A tyrosine on a helical face of bacterial ferritin, an iron-storage protein, marked this binding site. Leucines and a phenylalanine lay nearby, with charged side chains around them. The binder was a 65-residue miniprotein that met this face mainly through its helices 1 and 4. All structures here were generated by a model, and all effects on binding were computed from them rather than measured.

Target sequence: MDAQEVCYTREGAISKAIEMETESFSTYQKAYQQIKERRARELAKELALDELEHKYTLEKAFFEETVALHDSGDKEGPTMKLSMLLEDKPLGPNATDQDLMIHSIHEEKRAVDFYKAMATQCVGAPMEAMFKRLSKDEESHLARLETLYEDIYMKDM

Starting binder sequence: MSRELRREVASIILEAMFDRGYDEDEVAELLKRKGYPDSVVDALYDGDPEFYQLIQEIKRQVLAQ

Modelled complex:
Amino acid sequence: MDAQEVCYTREGAISKAIEMETESFSTYQKAYQQIKERRARELAKELALDELEHKYTLEKAFFEETVALHDSGDKEGPTMKLSMLLEDKPLGPNATDQDLMIHSIHEEKRAVDFYKAMATQCVGAPMEAMFKRLSKDEESHLARLETLYEDIYMKDM
Amino acid sequence: MSRELRREVASIILEAMFDRGYDEDEVAELLKRKGYPDSVVDALYDGDPEFYQLIQEIKRQVLAQ
């Protein structure tokens, strides 16, 4: 059993979130460098910028004890649960654009689950709203990745 | 700096450094040519933590090549 339901202090939960957002930024930045398919490449750039904004929001919450919540502009859409269908393989030096998109879908699913857990399991009311908003942002990222993946790789007509 | 301006500039930076191999000074010159005010150009160096983190992460990736 790999899942951990760990109750974090406020500082611990935010610190873990910052670590996660930093790794997500690195993933999307690498995807932007490597992906050749134009629409997927542009999405990776956009998501990298979103993850930096998330990191900044979390850092302000950690150091200034303030929560700055933004509407992302787009509403969450339904997800297609492609992480349950597509196998996430370790990324090697020969990873294709498709491999990178599958990996990104899995990372976003994990981020959604992480923020949901933080919002419901371990933090008090002030941080709950922040983690709920971040979870919704990551659901939007997941939905966008899944829609684009379907359009590029699952188009049969 | 507004959120939309920050994102617009960050997108230009990411593209310039990754696609065209620009360094920080070349990015600053690009932003000046595009008409951005000095306050935006100065943010590249230490005026905005988001840009600073982006630049440092990009530099790390370039050096790893």

At the start, binder L14 and F18 rested against that tyrosine, target Y32, while binder R7, E15 and D19 formed salt bridges. Each step mutated the best design so far, the baseline, and was compared with it.

Step 1 was E50Y, in helix 4, and the variant was predicted to bind more strongly. The glutamate had only grazed target L52 and E53. The tyrosine packed against both and hydrogen-bonded to the backbone of target L49, which also gained a contact with binder A10. A ring likely suited this spot better than an acid beside another acid. E50Y entered the baseline.

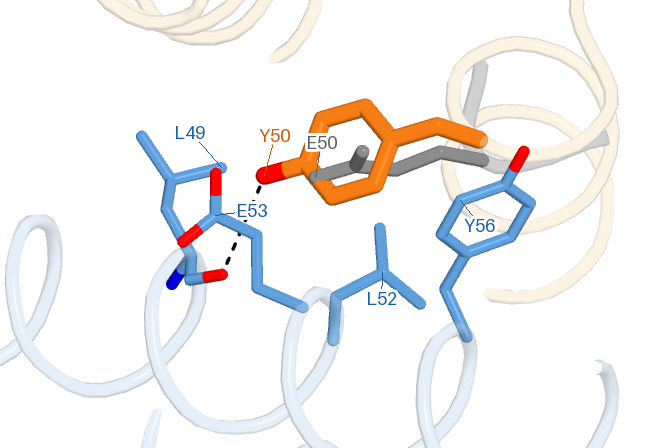
E50Y beside target L49, L52, E53 and Y56, with the old side chain gray, the new one orange and target residues blue. Dashes in these pictures mark polar contacts in a single prediction; the discussion ignores those that don't recur across predictions.

In step 2, with Q65N at the binder's C-terminus, the predicted hold on the target was about the same. The shorter amide lost a hydrogen bond to target Q33 and found no other steady partner, suggesting that this bond was worth little. The baseline stayed.

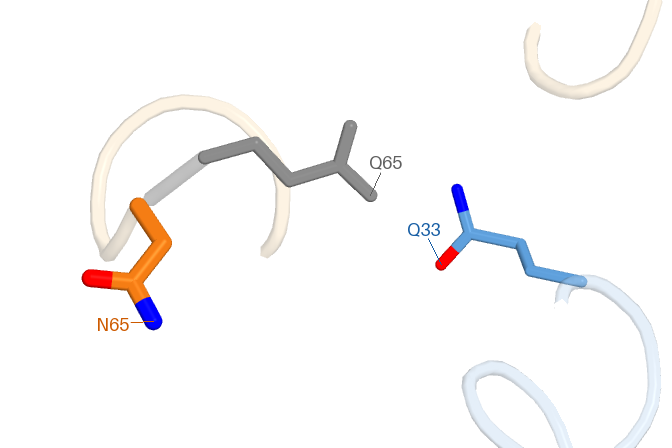
Q65N near target Q33.

Step 3 changed helix 4 by Q53R, with no net effect on computed binding. A hydrogen bond to target E59 became a salt bridge with some packing. Surrounding water may have weakened the charge pair enough to make this an even trade. The mutation was not kept.

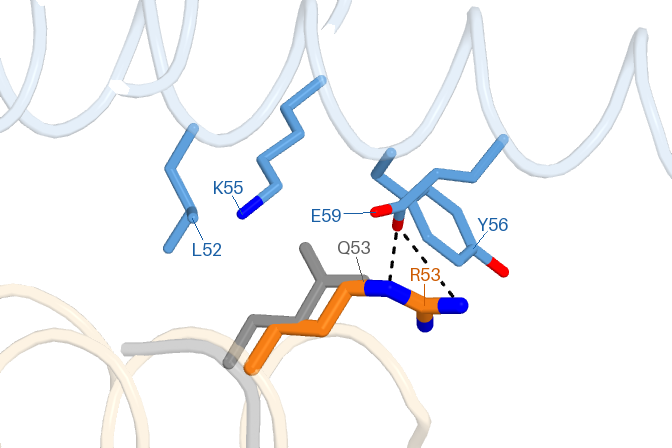
Q53R with target L52, K55, Y56 and E59.

The L14K variant of step 4 was predicted to bind far less strongly and was discarded. The leucine, in helix 1, had nestled against target Y32, K45 and L49; with lysine, the binder could not be placed reliably. Burying a positive charge in a greasy patch, next to a target lysine, was the likely cost.

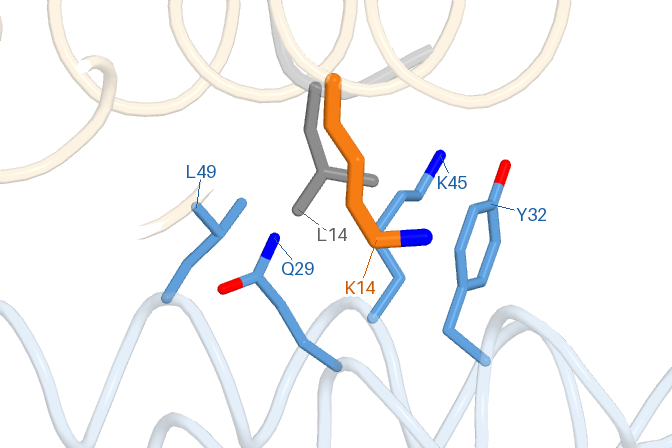
L14K laid onto the earlier design's pose, with target Q29, Y32, K45 and L49.

With R6Y in step 5, the modelled grip was essentially unchanged. This helix 1 arginine had only brushed target E53 and Y56, and the tyrosine made no lasting contact, so there was apparently little to lose. The baseline was retained.

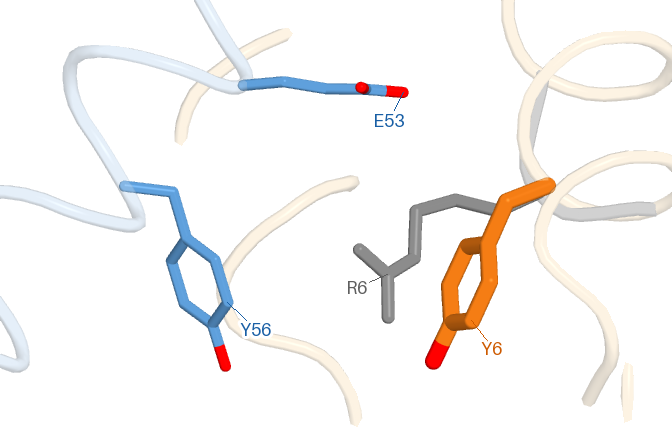
R6Y near target E53 and Y56.

Step 6 introduced L14F, and a large enhancement of predicted binding followed. The phenylalanine kept the leucine's contacts with target Y32, K45 and L49 and also reached F25, Q29 and A48. Binder E15 now packed against target K45 too. The broad ring seemed to fill a hollow that leucine had left partly empty. This became the baseline.

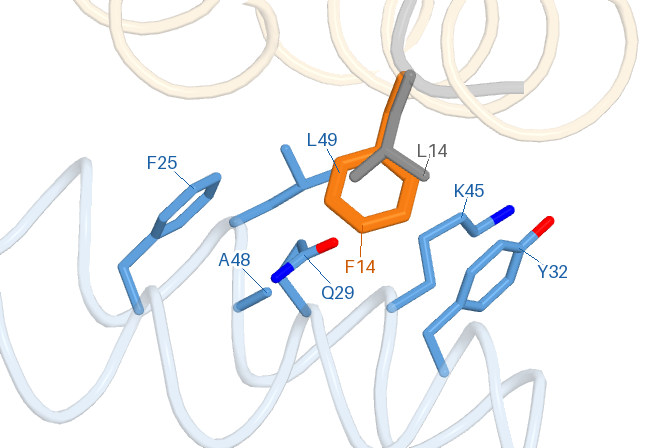
L14F among target F25, Q29, Y32, K45, A48 and L49.

Step 7 combined F14L, Y50A, L54I and Q65M, and the variant was expected to bind much more weakly. Binder L14 fell short of target F25, Q29 and A48, and A50 kept only target Y56. Binder I54 held target L52 but lost F25 and L49, while M65 could not replace the hydrogen bonds to target Q29 and Q33. Reversing step 6 plausibly contributed, though the mutations' shares could not be separated. All were dropped.

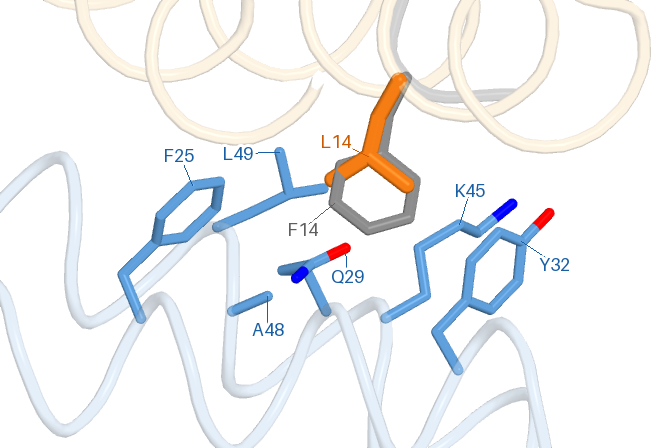
F14L with target F25, Q29, Y32, K45, A48 and L49.

In step 8, with R3Q, F14L, D19N and E57D, the computed hold was far weaker. No dependable pose emerged. Besides removing the ring at binder position 14, the set neutralized R3 and D19, which had paired with target E53 and R41, and shortened the side chain lying on target F25. Any of these could have mattered, and none was kept.

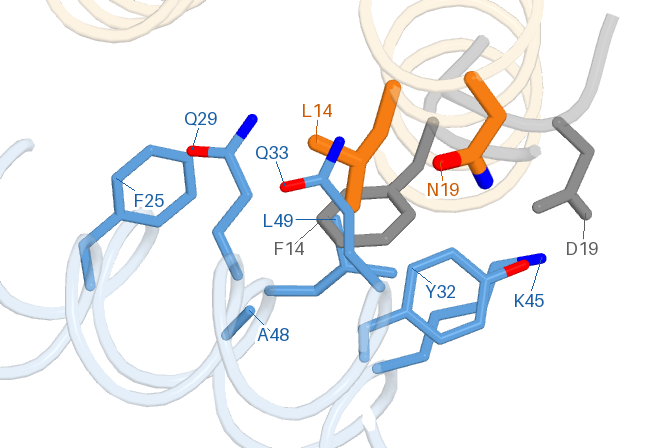
F14L and D19N with target F25, Q29, Y32, Q33, K45, A48 and L49.

Step 9 made F14I, which impaired predicted binding. Like leucine, isoleucine touched target Y32, K45 and L49 but missed F25, Q29 and A48. Binder R7 also lost its salt bridge to target E53, while binder R6 gained one. Hydrophobicity alone seemed insufficient without the ring's reach, and F14 stayed.

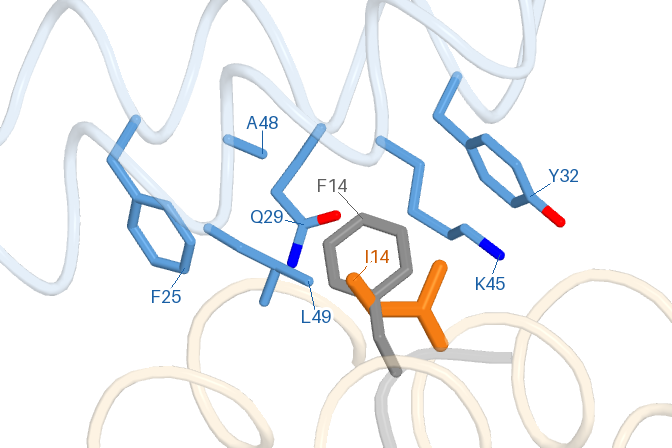
F14I with target F25, Q29, Y32, K45, A48 and L49.

The step 10 variant, carrying R3S, Y50V, L54F and E57H, was predicted to bind less strongly. Binder S3 lost target E53 and H70, V50 retained only target Y56, and F54, despite its size, met only target L52. Binder H57 added target L52 to its contact with F25. Thinner packing overall may explain the decline, but no mutation was isolated. The baseline stood.

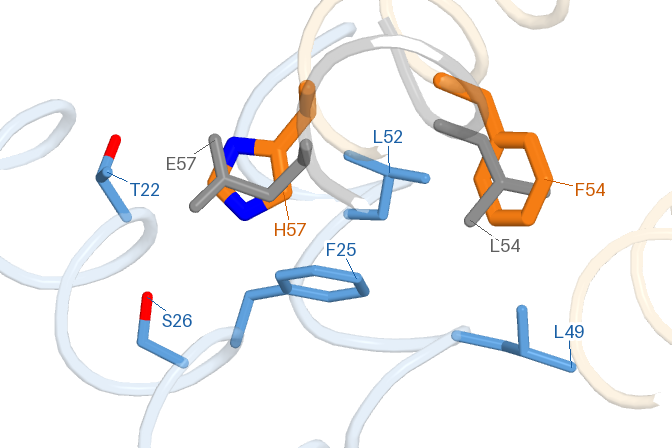
E57H and L54F with target T22, F25, S26, L49 and L52.

In step 11, with R7K, S11N, F14D and D19M, the expected hold was much weaker. The binder adopted a different pose: its K7 lay on target P78 and M80, N11 bonded to target T79 and K81, D14 paired with target K81, and M19 had no steady partner. An aspartate would fit the hydrophobic hollow poorly, though the other helix 1 changes may also have displaced the binder. The set was rejected.

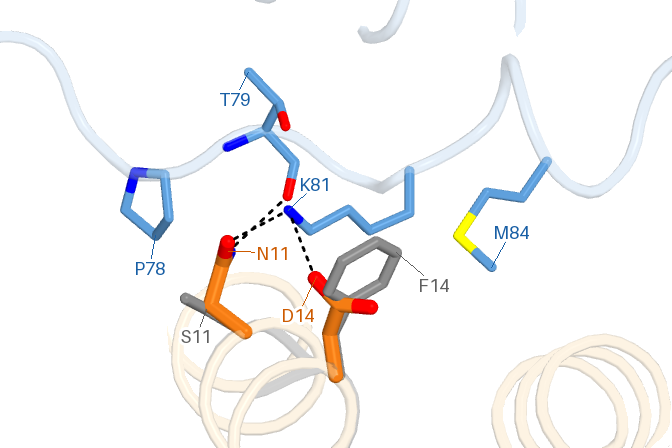
F14D and S11N with target P78, T79, K81 and M84, the old binder laid onto the new pose.

Step 12 altered helix 1 by F18Y, and computed binding was enhanced. The ring still lay against target Q29 and Q33, but now also packed on Y32 and hydrogen-bonded to Q29. Among these polar amides, a hydroxyl likely offered a useful bond without sacrificing the flat surface. F18Y was carried forward.

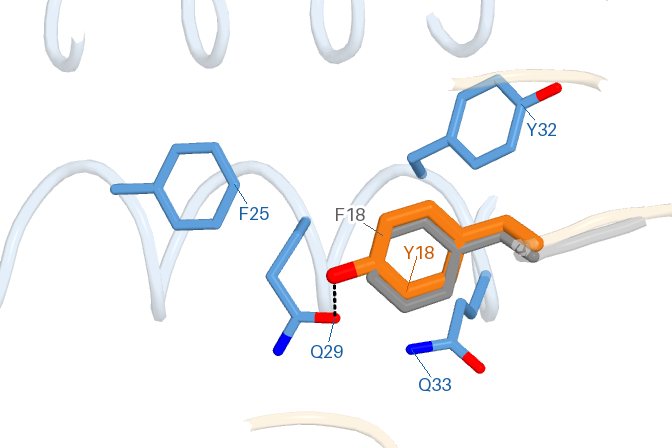
F18Y with target F25, Q29, Y32 and Q33.

Step 13 brought R6L, R7E, E57T and Q61L, and the variant was computed to bind far less strongly. It had no trustworthy pose. Binder R7 had bridged target D50 and E53 and bonded to the E46 backbone, so a glutamate there would be expected to meet repulsion. Yet the set also removed the groups linking binder R6 to target E53, binder E57 to target K55, and binder Q61 to target S26 and Q29. The cause remained unassigned and the baseline unchanged.

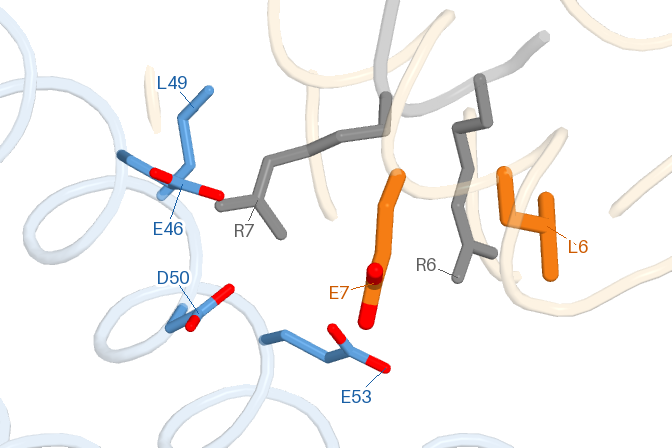
R7E and R6L with target E46, L49, D50 and E53.

With R3Q, F14L, Y18W and Q53R in step 14, the predicted grip was far weaker. Binder Q3 lost the salt bridge to target E53, L14 touched only target K45 and L49, and R53 paired with target E59. Binder W18 spread toward target F25 and A48 but gave up the hydrogen bond to Q29. If the larger ring partly replaced F14, it did not rescue this combination, which was set aside.

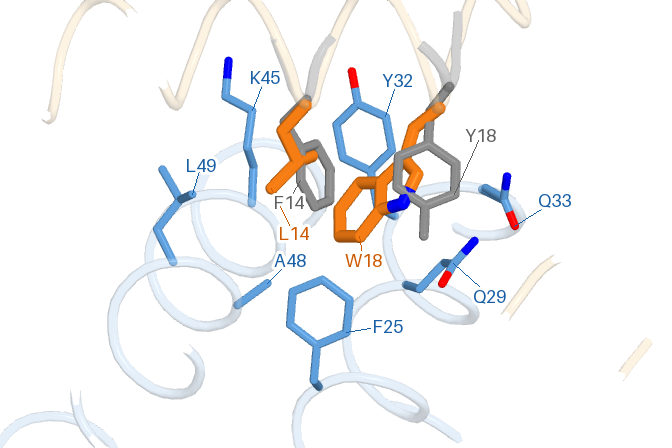
Y18W and F14L with target F25, Q29, Y32, Q33, K45, A48 and L49.

Step 15 applied P49G, Q53R, L54A and V62L, in helix 4 and the preceding loop, and modelled binding improved. Binder G49 and A54 largely withdrew from the target, L62 just reached target Q33, and Y50 lost its bond to the target backbone. Binder R53 packed on target Y56 and paired with E59, though close to the like-charged K60. Binder I58 newly met target F25. Smaller side chains may have let the helix settle differently, but the contacts did not clearly explain the gain. All four mutations joined the baseline.

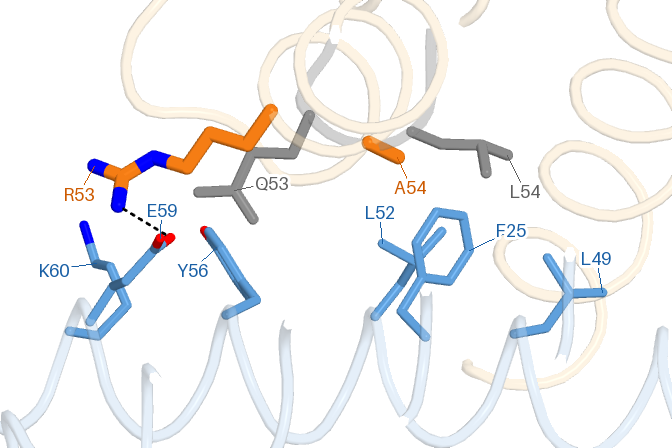
Q53R and L54A with target F25, L49, L52, Y56, E59 and K60.

The R3W variant of step 16 was expected to bind about as strongly. Near the start of helix 1, tryptophan leaned on target H70 as arginine had, so this edge position seemed to tolerate either. R3 was retained.

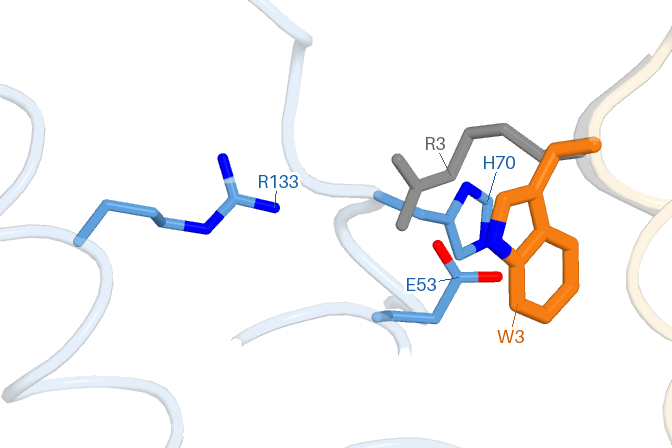
R3W with target E53, H70 and R133.

In step 17, with A10V in helix 1, the computed hold was about the same. Valine turned a glancing touch on target L49 into real packing, and binder R3 regained its salt bridge to target E53. Why these additions brought no benefit was unclear. The baseline stayed.

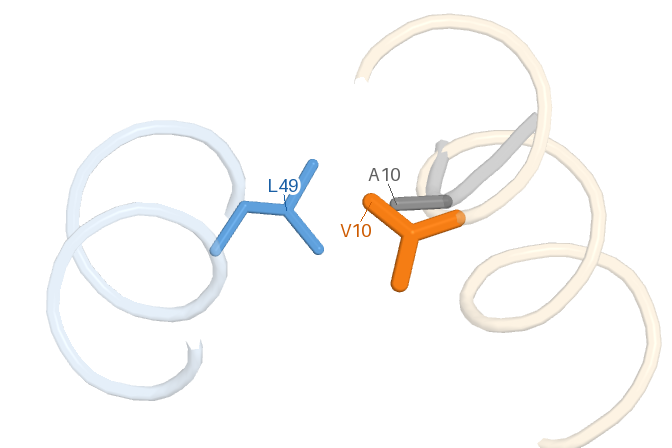
A10V beside target L49.

Step 18 changed helix 4 by I58Y, severely impairing predicted binding. Isoleucine had packed on target F25, whereas tyrosine made no steady contact, and binder Q65 lost its bond to target Q33. Since that bond had seemed dispensable in step 2, a likelier cause was that the bulky ring disturbed the helix's fit against target F25. I58 was kept.

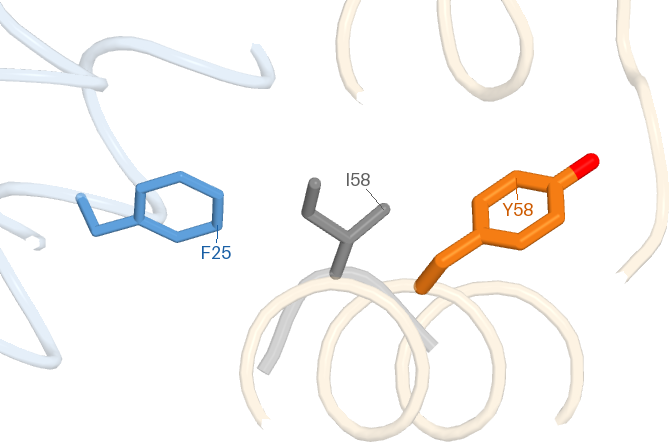
I58Y beside target F25.

The R53A variant of step 19 was predicted to bind about as strongly as the baseline. Alanine gave up the salt bridge to target E59 and most contact with Y56, but also removed a positive charge near target K60. These effects may have cancelled. Together with step 3, this suggested that R53 was not the source of the gain in step 15. The baseline was unchanged.

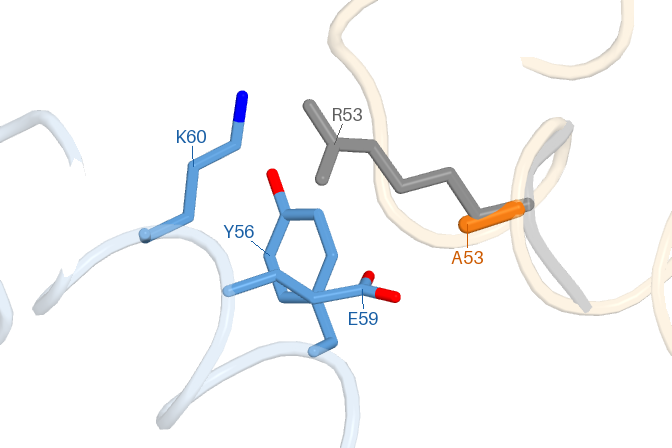
R53A with target Y56, E59 and K60.

The best design overall came from step 15. It carried L14F, F18Y, P49G, E50Y, Q53R, L54A and V62L, had a confidently modelled interface, and was predicted to bind far better than the start.

Final binder sequence: MSRELRREVASIIFEAMYDRGYDEDEVAELLKRKGYPDSVVDALYDGDGYFYRAIQEIKRQLLAQ

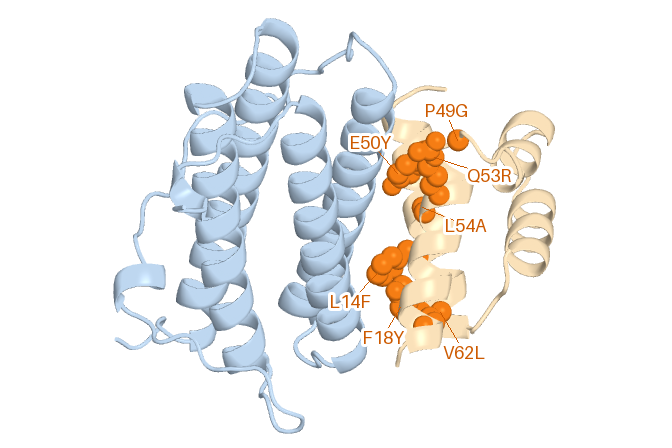
The whole final complex, with the target pale blue, the binder pale orange and side chains that differ from the start as orange spheres.

Above all, the predictions favored phenylalanine at binder position 14, filling the hollow lined by target F25, Q29, Y32, K45, A48 and L49. They also favored tyrosine at binder position 18, bonding to target Q29, tyrosine at 50, covering target L52, E53 and Y56, and isoleucine over tyrosine at 58, against target F25. Around this core, the best design kept binder R7 against target D50 and E53, binder D19 against target R41, and binder Q61 against target S26 and Q29, although these were only mutated in groups. Binder positions 3, 6, 10, 53 and 65 tolerated the single substitutions tried. The predictions argued against a charge or a smaller aliphatic side chain at position 14 and against a bulky ring at 58, and they gave little reward for extra contacts at the edge of the site.